Nanobody side chains against a bacterial XRE family regulator

A helical phenylalanine sits among nonpolar side chains, near a run of acidic residues, on the surface of a bacterial XRE family transcriptional regulator. This protein is the target, and the binder is a nanobody.

Target sequence: MARPPIHPGEVLADELDELGFSANQLAQQIKVPANRISEIIRGRRGITGDTALRLGHWFQTSPEFWLNLQTAYDLRVAEQAAGEEINTLPVRPQQSTDAAQQPVM

Starting nanobody: EVQLVESGGGLVQAGGSLRLSCAASGFPVDRNLVGWYRQAPGKQRVVVASIDYAGVAEYANSVKGRFTISRDNAKNTVYLQMNSLKPEDTAVYYCARGTLARRDRPDSWGQGTQVTVSS

A model of the two together, with the target as the first chain:
């Protein structure tokens, strides 16, 4: 059985626990509503660009660290929901009259 | 309990390759920050490569293009493929679990595996 995908909020919660910070304390420091952080931690809200910039600044990571977690989560959820169906869909046509379309060696 | 056990070290000639393995227990490798560190004699332990929760790898500049970190979630194991080895890569290599909060001081370490690169 595949492991469930990790929501970015689980990572955020674990890191705050390590520091002894609450969601409310973080929200105050990065100037966002308290429910934004708590909803992310609960897995009810994703991380957007604005939140990723604020978390990146506070944690001294890139904002991409947080967005990459969100992207991986979204892809894993989608794969679990529809991945087998999607794998049966056609791919774009190759230029079939183009003999130069060769497999890459 | 959290354990990390490194293996795969040894003596290799410059230009050669080695693959290190880190068998982890007590935590899932895909839900933690895991990294490879090395300590050359008389030097402090420094990060070589890390792999994050999303599977994104980061590398020290000195090893980019030569080393590849990867993981096998089913085996709960993290790997470091080391190619084009140089004498300056000689060190004890450690696998460690870290956090963002304490990036330079991971909370769990393995015992280390010696890598020696002869010229």
């Amino acid at each position: 059985m595949a492991r469930p995908p990790i929501h970015p909020g689980e990572v955020l919660a674990d890191e705050l626990d390590e520091l002894g910070f609450s969601a409310n304390q973080l929200a105050q420091q990065i100037k966002v509503p308290a429910n934004r952080i708590s909803e992310i931690i609960r897995g009810r809200r994703g991380i957007t660009g604005d939140t990723a910039l604020r978390l990146g600044h506070w944690f001294q990571t890139s904002p991409e660290f947080w967005l990459n977690l969100q992207t991986a989560y979204d892809l894993r959820v989608a794969e679990q929901a529809a991945g087998e169906e999607i794998n049966t869909l056609p791919v774009r046509p190759q230029q079939s009259t183009d003999a130069a379309q060769q497999p890459v060696m | 309990e959290v354990q990390l056990v490194e293996s795969g070290g040894g003596l290799v000639q410059a230009g050669g390759s080695l693959r290190l393995s880190c068998a982890a227990s007590g935590f899932p490798v895909d839900r933690n920050l895991v990294g490879w560190y090395r300590q050359a004699p008389g030097k402090q332990r420094v990060v070589v490569a890390s792999i994050d929760y999303a599977g994104v790898a980061e590398y020290a500049n000195s090893v980019k293009g030569r080393f590849t970190i990867s993981r096998d979630n089913a085996k709960n194991t993290v790997y470091l493929q080391m190619n084009s080895l140089k004498p300056e890569d000689t060190a004890v290599y450690y696998c460690a679990r870290g956090t963002l909060a304490r990036r330079d001081r991971p909370d769990s370490w393995g015992q280390g595996t010696q890598v020696t690169v002869s010229s």

Nothing here is measured: the structures are predicted, and each effect on binding is a computed judgment of the modelled interface. Each step mutates the parent, meaning the best design so far, and is compared with it. Residues are numbered sequentially, without an antibody scheme.

Problem: What does T99R do in the binder's CDR3 loop?

Solution: It gives a better predicted binder, which becomes the parent. Threonine only grazes target E15 and E18. Arginine forms salt bridges with both, rests against E18 and hydrogen bonds to the backbone of target D14. Its length and positive charge appear to suit this acidic helix.

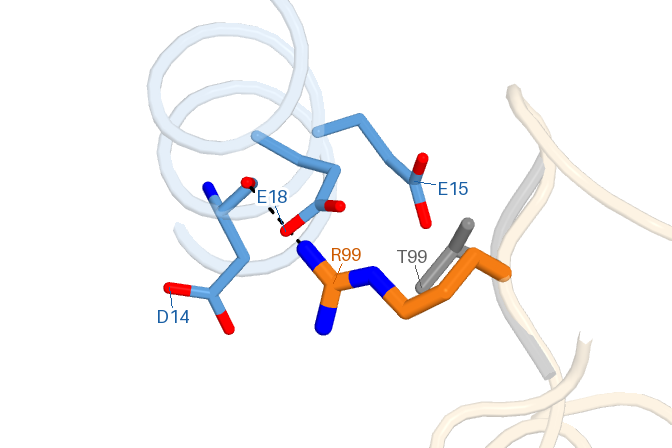
T99R beside target D14, E15 and E18, with the old side chain gray, the new one orange and target residues blue. These views use one predicted model apiece and draw its polar contacts as dashes; only those that persist from model to model count as bonds in the text.

Problem: How does R31P in CDR1 fare?

Solution: It is predicted to be strongly deleterious. Binder R31 pairs with target E10, contacts I6 and hydrogen bonds to the P4 backbone, whereas the variant cannot be placed reliably. Proline removes the charge and may also constrain the loop.

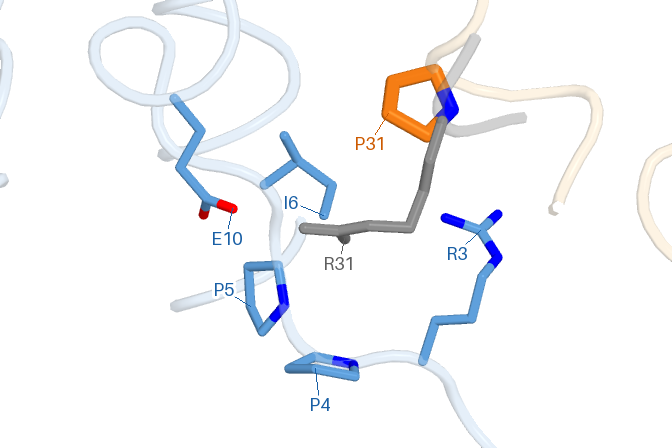
R31P with target R3, P4, I6 and E10.

Problem: What follows from V56T in CDR2?

Solution: Predicted binding is about the same, and the parent stays. Valine and threonine are similar in shape and both merely brush target N68, so the added hydroxyl seems to matter little in this pose.

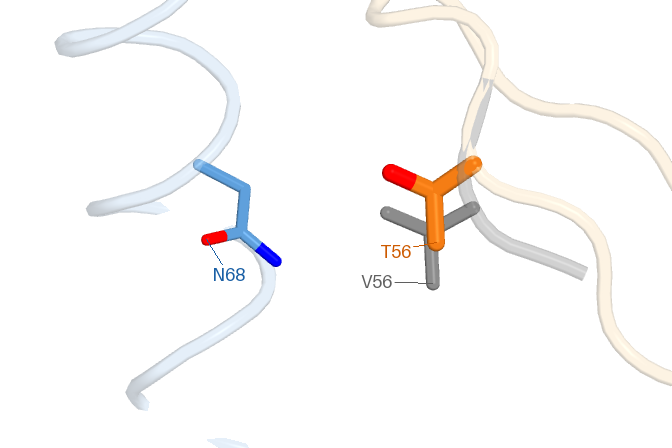
V56T next to target N68.

Problem: What happens with R99E in CDR3?

Solution: The variant is a much poorer predicted binder, with no dependable placement. Glutamate cannot replace the arginine's salt bridges to target E15 and E18, and those acids probably repel it.

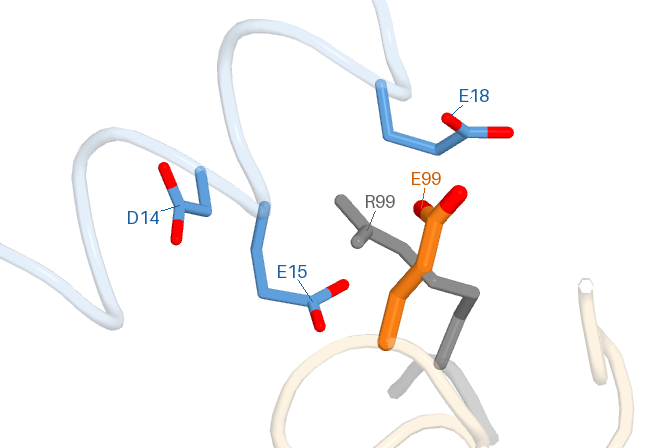
R99E laid onto the parent's pose, with target D14, E15 and E18.

Problem: How does the design respond to L33F in CDR1?

Solution: The mutation is predicted to be deleterious. Neither side chain touches the target consistently, so the larger ring presumably acts by displacing its neighbours. Binder R31 gains a salt bridge to target D14 but loses its hydrogen bond to P4, while binder Y53 and R99 lose their packing against target I6 and E18, respectively.

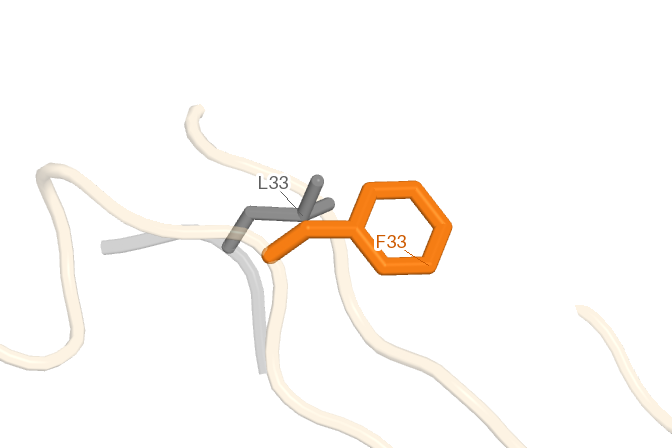
L33F, with no target residue near enough to draw.

Problem: What is the combined effect of D52Y/R99S/L100I/D107T?

Solution: This is a far poorer predicted binder, and its position on the target is uncertain. In the parent, D52 lies against target F65, L100 nestles among target E15, T61, F65 and W66, and D107 makes no lasting contact. Serine cannot keep the salt bridges of binder R99, a plausible cost, but the four effects cannot be separated.

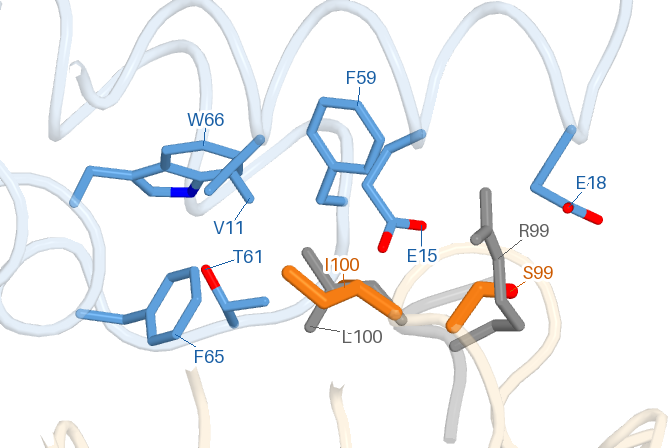
L100I and R99S near target E15, E18, F65 and W66.

Problem: Where does P28E in CDR1 leave the design?

Solution: It is predicted to be neutral and is not kept. Both proline and glutamate lean against target R3. Although opposite charges are now close, no new salt bridge appears.

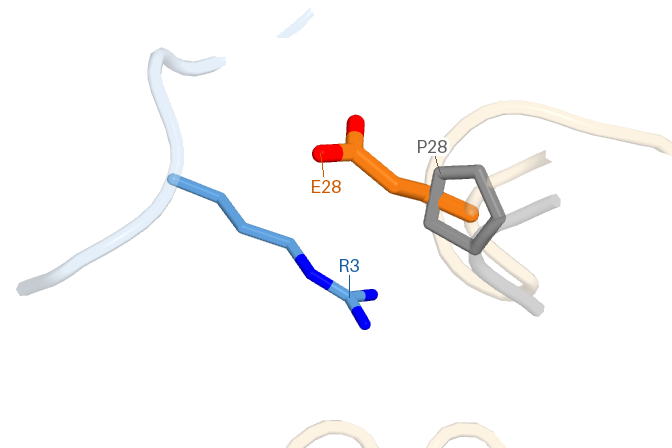
P28E beside target R3.

Problem: What comes of D52K in CDR2?

Solution: Predicted binding falls sharply. The parent's aspartate sits against target F65, while the lysine variant finds no convincing arrangement. A long, positive side chain may fit badly here, though that contact alone does not explain the size of the loss.

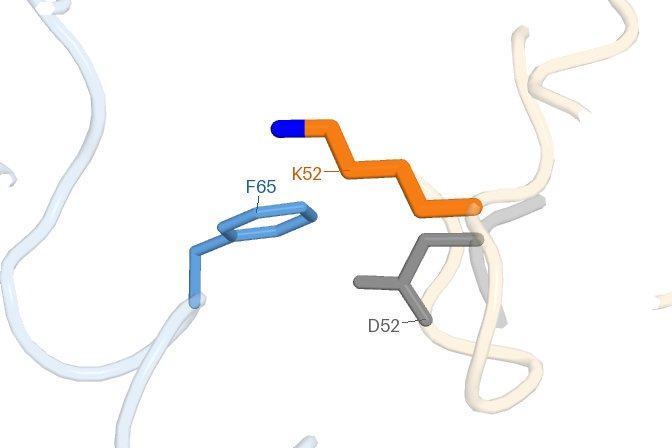
D52K beside target F65.

Problem: How does Y53W/R99A/L100Y/R102K compare with the parent?

Solution: The set is predicted to be highly deleterious and yields no trustworthy complex. Binder Y53 had covered target I6, V11, F65 and L69, and binder R102 had paired with target E18. Larger rings at 53 and 100 may crowd the nonpolar patch, while alanine gives up the salt bridges at 99.

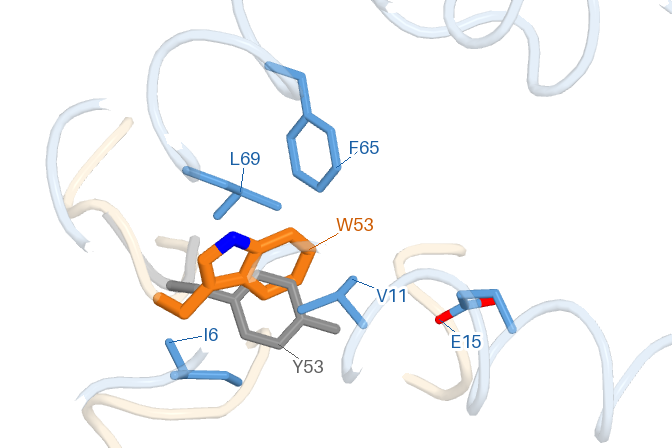
Y53W laid onto the parent's pose, with target I6, V11, F65 and L69.

Problem: What does D30G/R99K/L100I/A101L do?

Solution: It makes a much poorer predicted binder whose docking is unresolved. Glycine removes the acid that paired with target R3, and lysine keeps the charge at 99 with less capacity for hydrogen bonding. Leucine adds bulk where binder A101 met target L19 and bonded through its backbone to target E15. Any of the mutations could contribute.

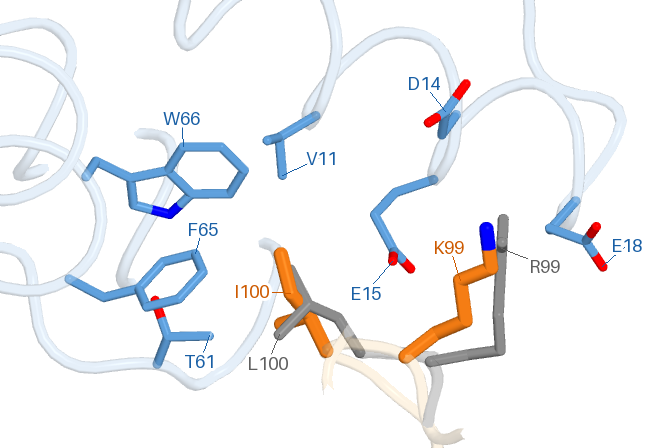
L100I and R99K with target D14, E15, E18 and F65.

Problem: How does R31G/R99Q/L100I/R102H turn out?

Solution: It is predicted to be severely deleterious, leaving no clear binding mode. The replaced arginines had formed salt bridges to target E10, E15 and E18. Removing so much positive charge opposite an acidic surface is a reasonable explanation, though no mutation is isolated.

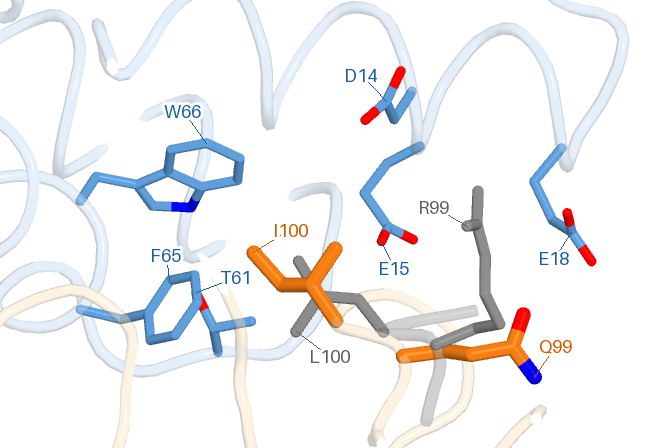
L100I and R99Q with target E15, E18, T61 and F65.

Problem: What is the effect of R102Y in CDR3?

Solution: The variant is a comparable predicted binder, so the parent stands. Tyrosine loses the salt bridge to target E18 but still lies against it and also reaches L19, while binder D107 comes near the like charge of target E18. The added packing may offset the electrostatic cost.

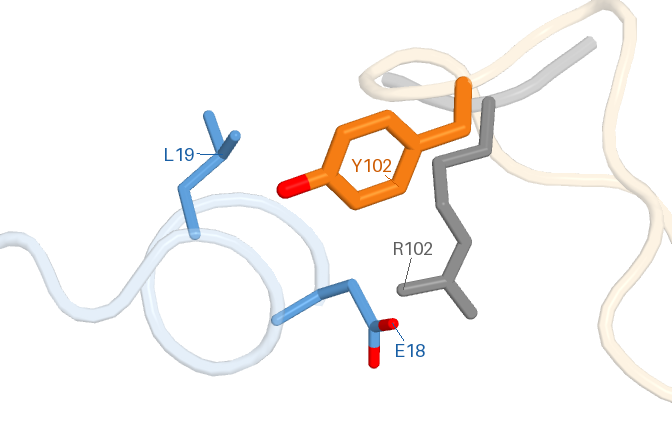
R102Y beside target E18 and L19.

Problem: What results from R31S/Y53R/R99T/L100I?

Solution: The combination is predicted to be beneficial and becomes the parent. The pose shifts. Binder S31 gives up the arginine's contacts, and T99 keeps only packing against target E18. Binder R53 holds on to target I6 but exchanges the tyrosine's other nonpolar contacts for a salt bridge to D14 and a hydrogen bond to the E10 backbone.

Binder I100 retains the backbone hydrogen bond to target E15 and fits against E15, F59 and F65. Elsewhere, binder V56 now reaches target F65 and L69, and the backbone of binder D30 bonds to target R3. The new arginine may take over the job of gripping the acidic helix, but the gain belongs to the whole set.

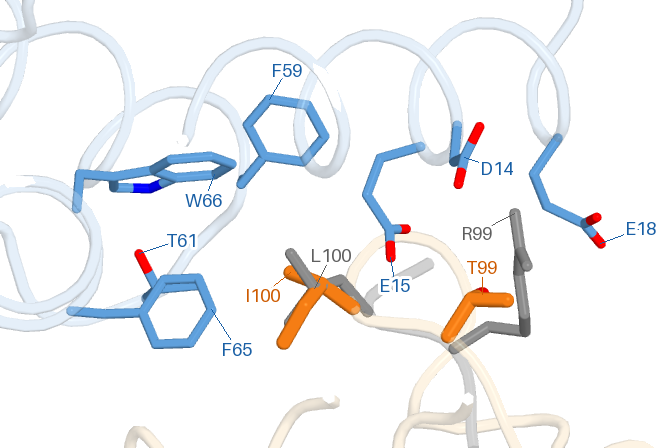
L100I and R99T with target E15, E18, F59 and F65.

Problem: How does this parent respond to D52M/I100F/R102Y/R103Y?

Solution: The result is a far poorer predicted binder with no settled orientation. Binder D52 and I100 had both touched target F65, and their replacements are larger. Binder R102 had paired with target E18, and binder R103 had bonded to the backbone of target Q60. Crowding and lost polar contacts may both play a part.

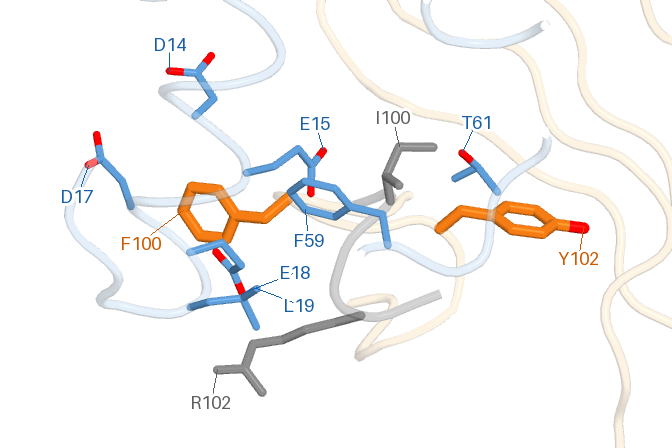
I100F and R102Y laid onto the parent's pose, with target E15, E18, L19 and F59.

Problem: What happens with S31R/D52Y/T99R/I100L?

Solution: It is predicted to be deleterious, despite several new contacts. Binder Y52 adds packing with target V11 and a hydrogen bond to E15, and binder R99 pairs with target E18. Binder L100 trades target F59 for T61 and W66, while binder R31 finds no stable partner.

Binder R53 gains a salt bridge to target E10 but loses the bond to its backbone. The backbones of binder D30 and A101 also lose their bonds to target R3 and E15, respectively. These backbone losses may outweigh the side-chain gains.

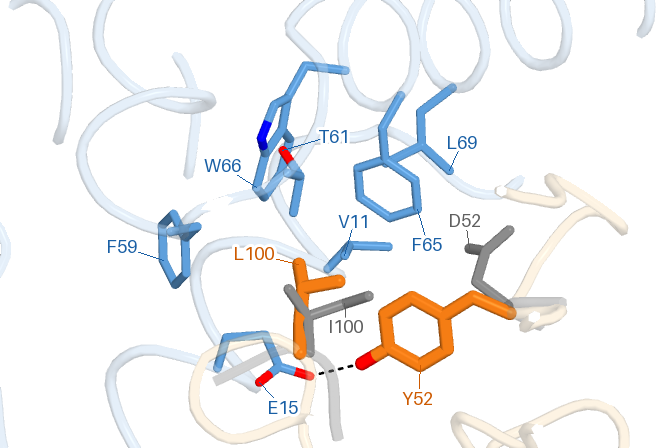
I100L and D52Y with target V11, E15, F65 and W66.

Problem: Where does R53Y/T99R/I100L/R102F lead?

Solution: It leads to a much poorer predicted binder that cannot be positioned with confidence. It removes the arginines that paired with target D14 and E18. Binder Y53, R99 and L100 coexist in an earlier parent that also has R31 and R102, which suggests their value depends on the surrounding residues.

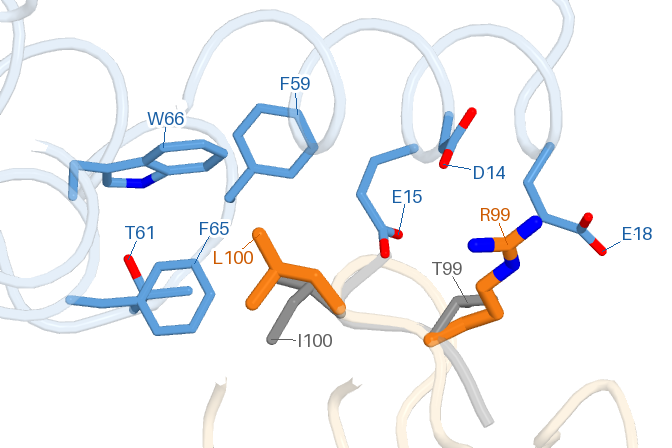
I100L and T99R with target D14, E15, E18 and F65.

Problem: What does G98M do in CDR3?

Solution: It yields a better predicted binder and is carried forward. Neither residue makes a persistent target contact. Nearby, binder I100 gains target T61, binder A101 exchanges target F59 for E18, and binder R103 adds a hydrogen bond to the backbone of target F59. Replacing a flexible glycine may steady or reshape the loop.

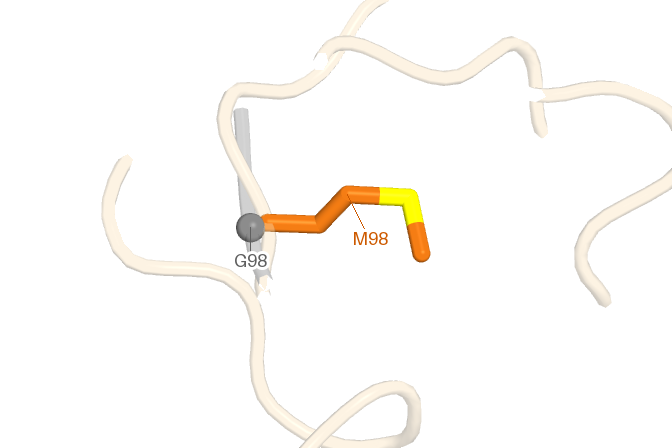
G98M, with no target residue close enough to show.

Problem: How does V56G in CDR2 fare?

Solution: It is predicted to be strongly deleterious. Valine now rests on target F65, N68 and L69, and glycine keeps none of this. Binder E58 also loses its contact with target F65 and its bond to the S62 backbone. Threonine, tolerated in the earlier pose, preserves valine's size, so this position seems to need some bulk.

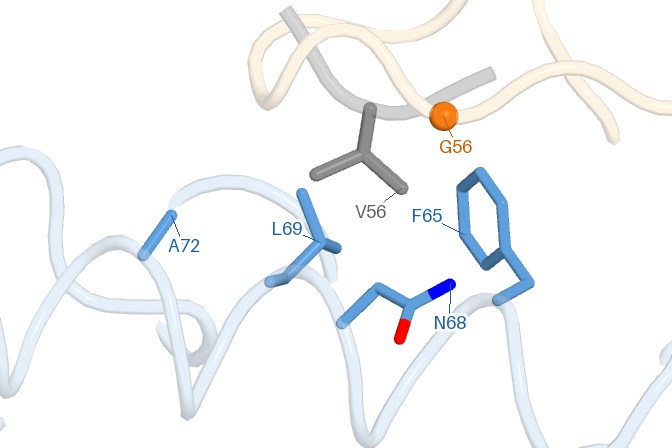
V56G with target F65, N68, L69 and A72.

The best design overall is the parent produced by the G98M step. It differs from the start by R31S/Y53R/G98M/L100I and is a far better predicted binder, although its modelled interface is only moderately confident.

Final nanobody: EVQLVESGGGLVQAGGSLRLSCAASGFPVDSNLVGWYRQAPGKQRVVVASIDRAGVAEYANSVKGRFTISRDNAKNTVYLQMNSLKPEDTAVYYCARMTIARRDRPDSWGQGTQVTVSS

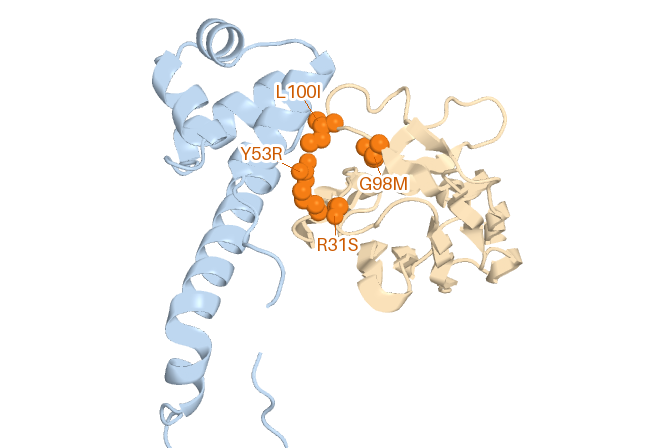
The final complex, with the target pale blue, the binder pale orange and side chains that differ from the start as orange spheres.

The predictions favor a binder that meets the target's acidic helix with well-placed arginines: binder R53 at target D14, and binder R102 at target E18, where tyrosine is tolerated in an earlier parent. Arginine at binder position 99 helps the starting design, but threonine serves in the shifted pose. At the edges, binder D30 supplies an acid for target R3, binder E58 bonds to target S62, and binder R103 reaches the backbone of target F59 and Q60.

Around target F65, the predictions favor compact side chains, namely binder D52 and the branched, nonpolar V56 and I100. They also favor keeping the backbones of binder I100 and A101 bonded to target E15, with methionine at 98 apparently supporting that loop. The binder changes to avoid are proline at 31, phenylalanine at 33, lysine at 52, glycine at 56 and glutamate at 99, along with combinations that add several large rings or strip interface arginines without supplying another.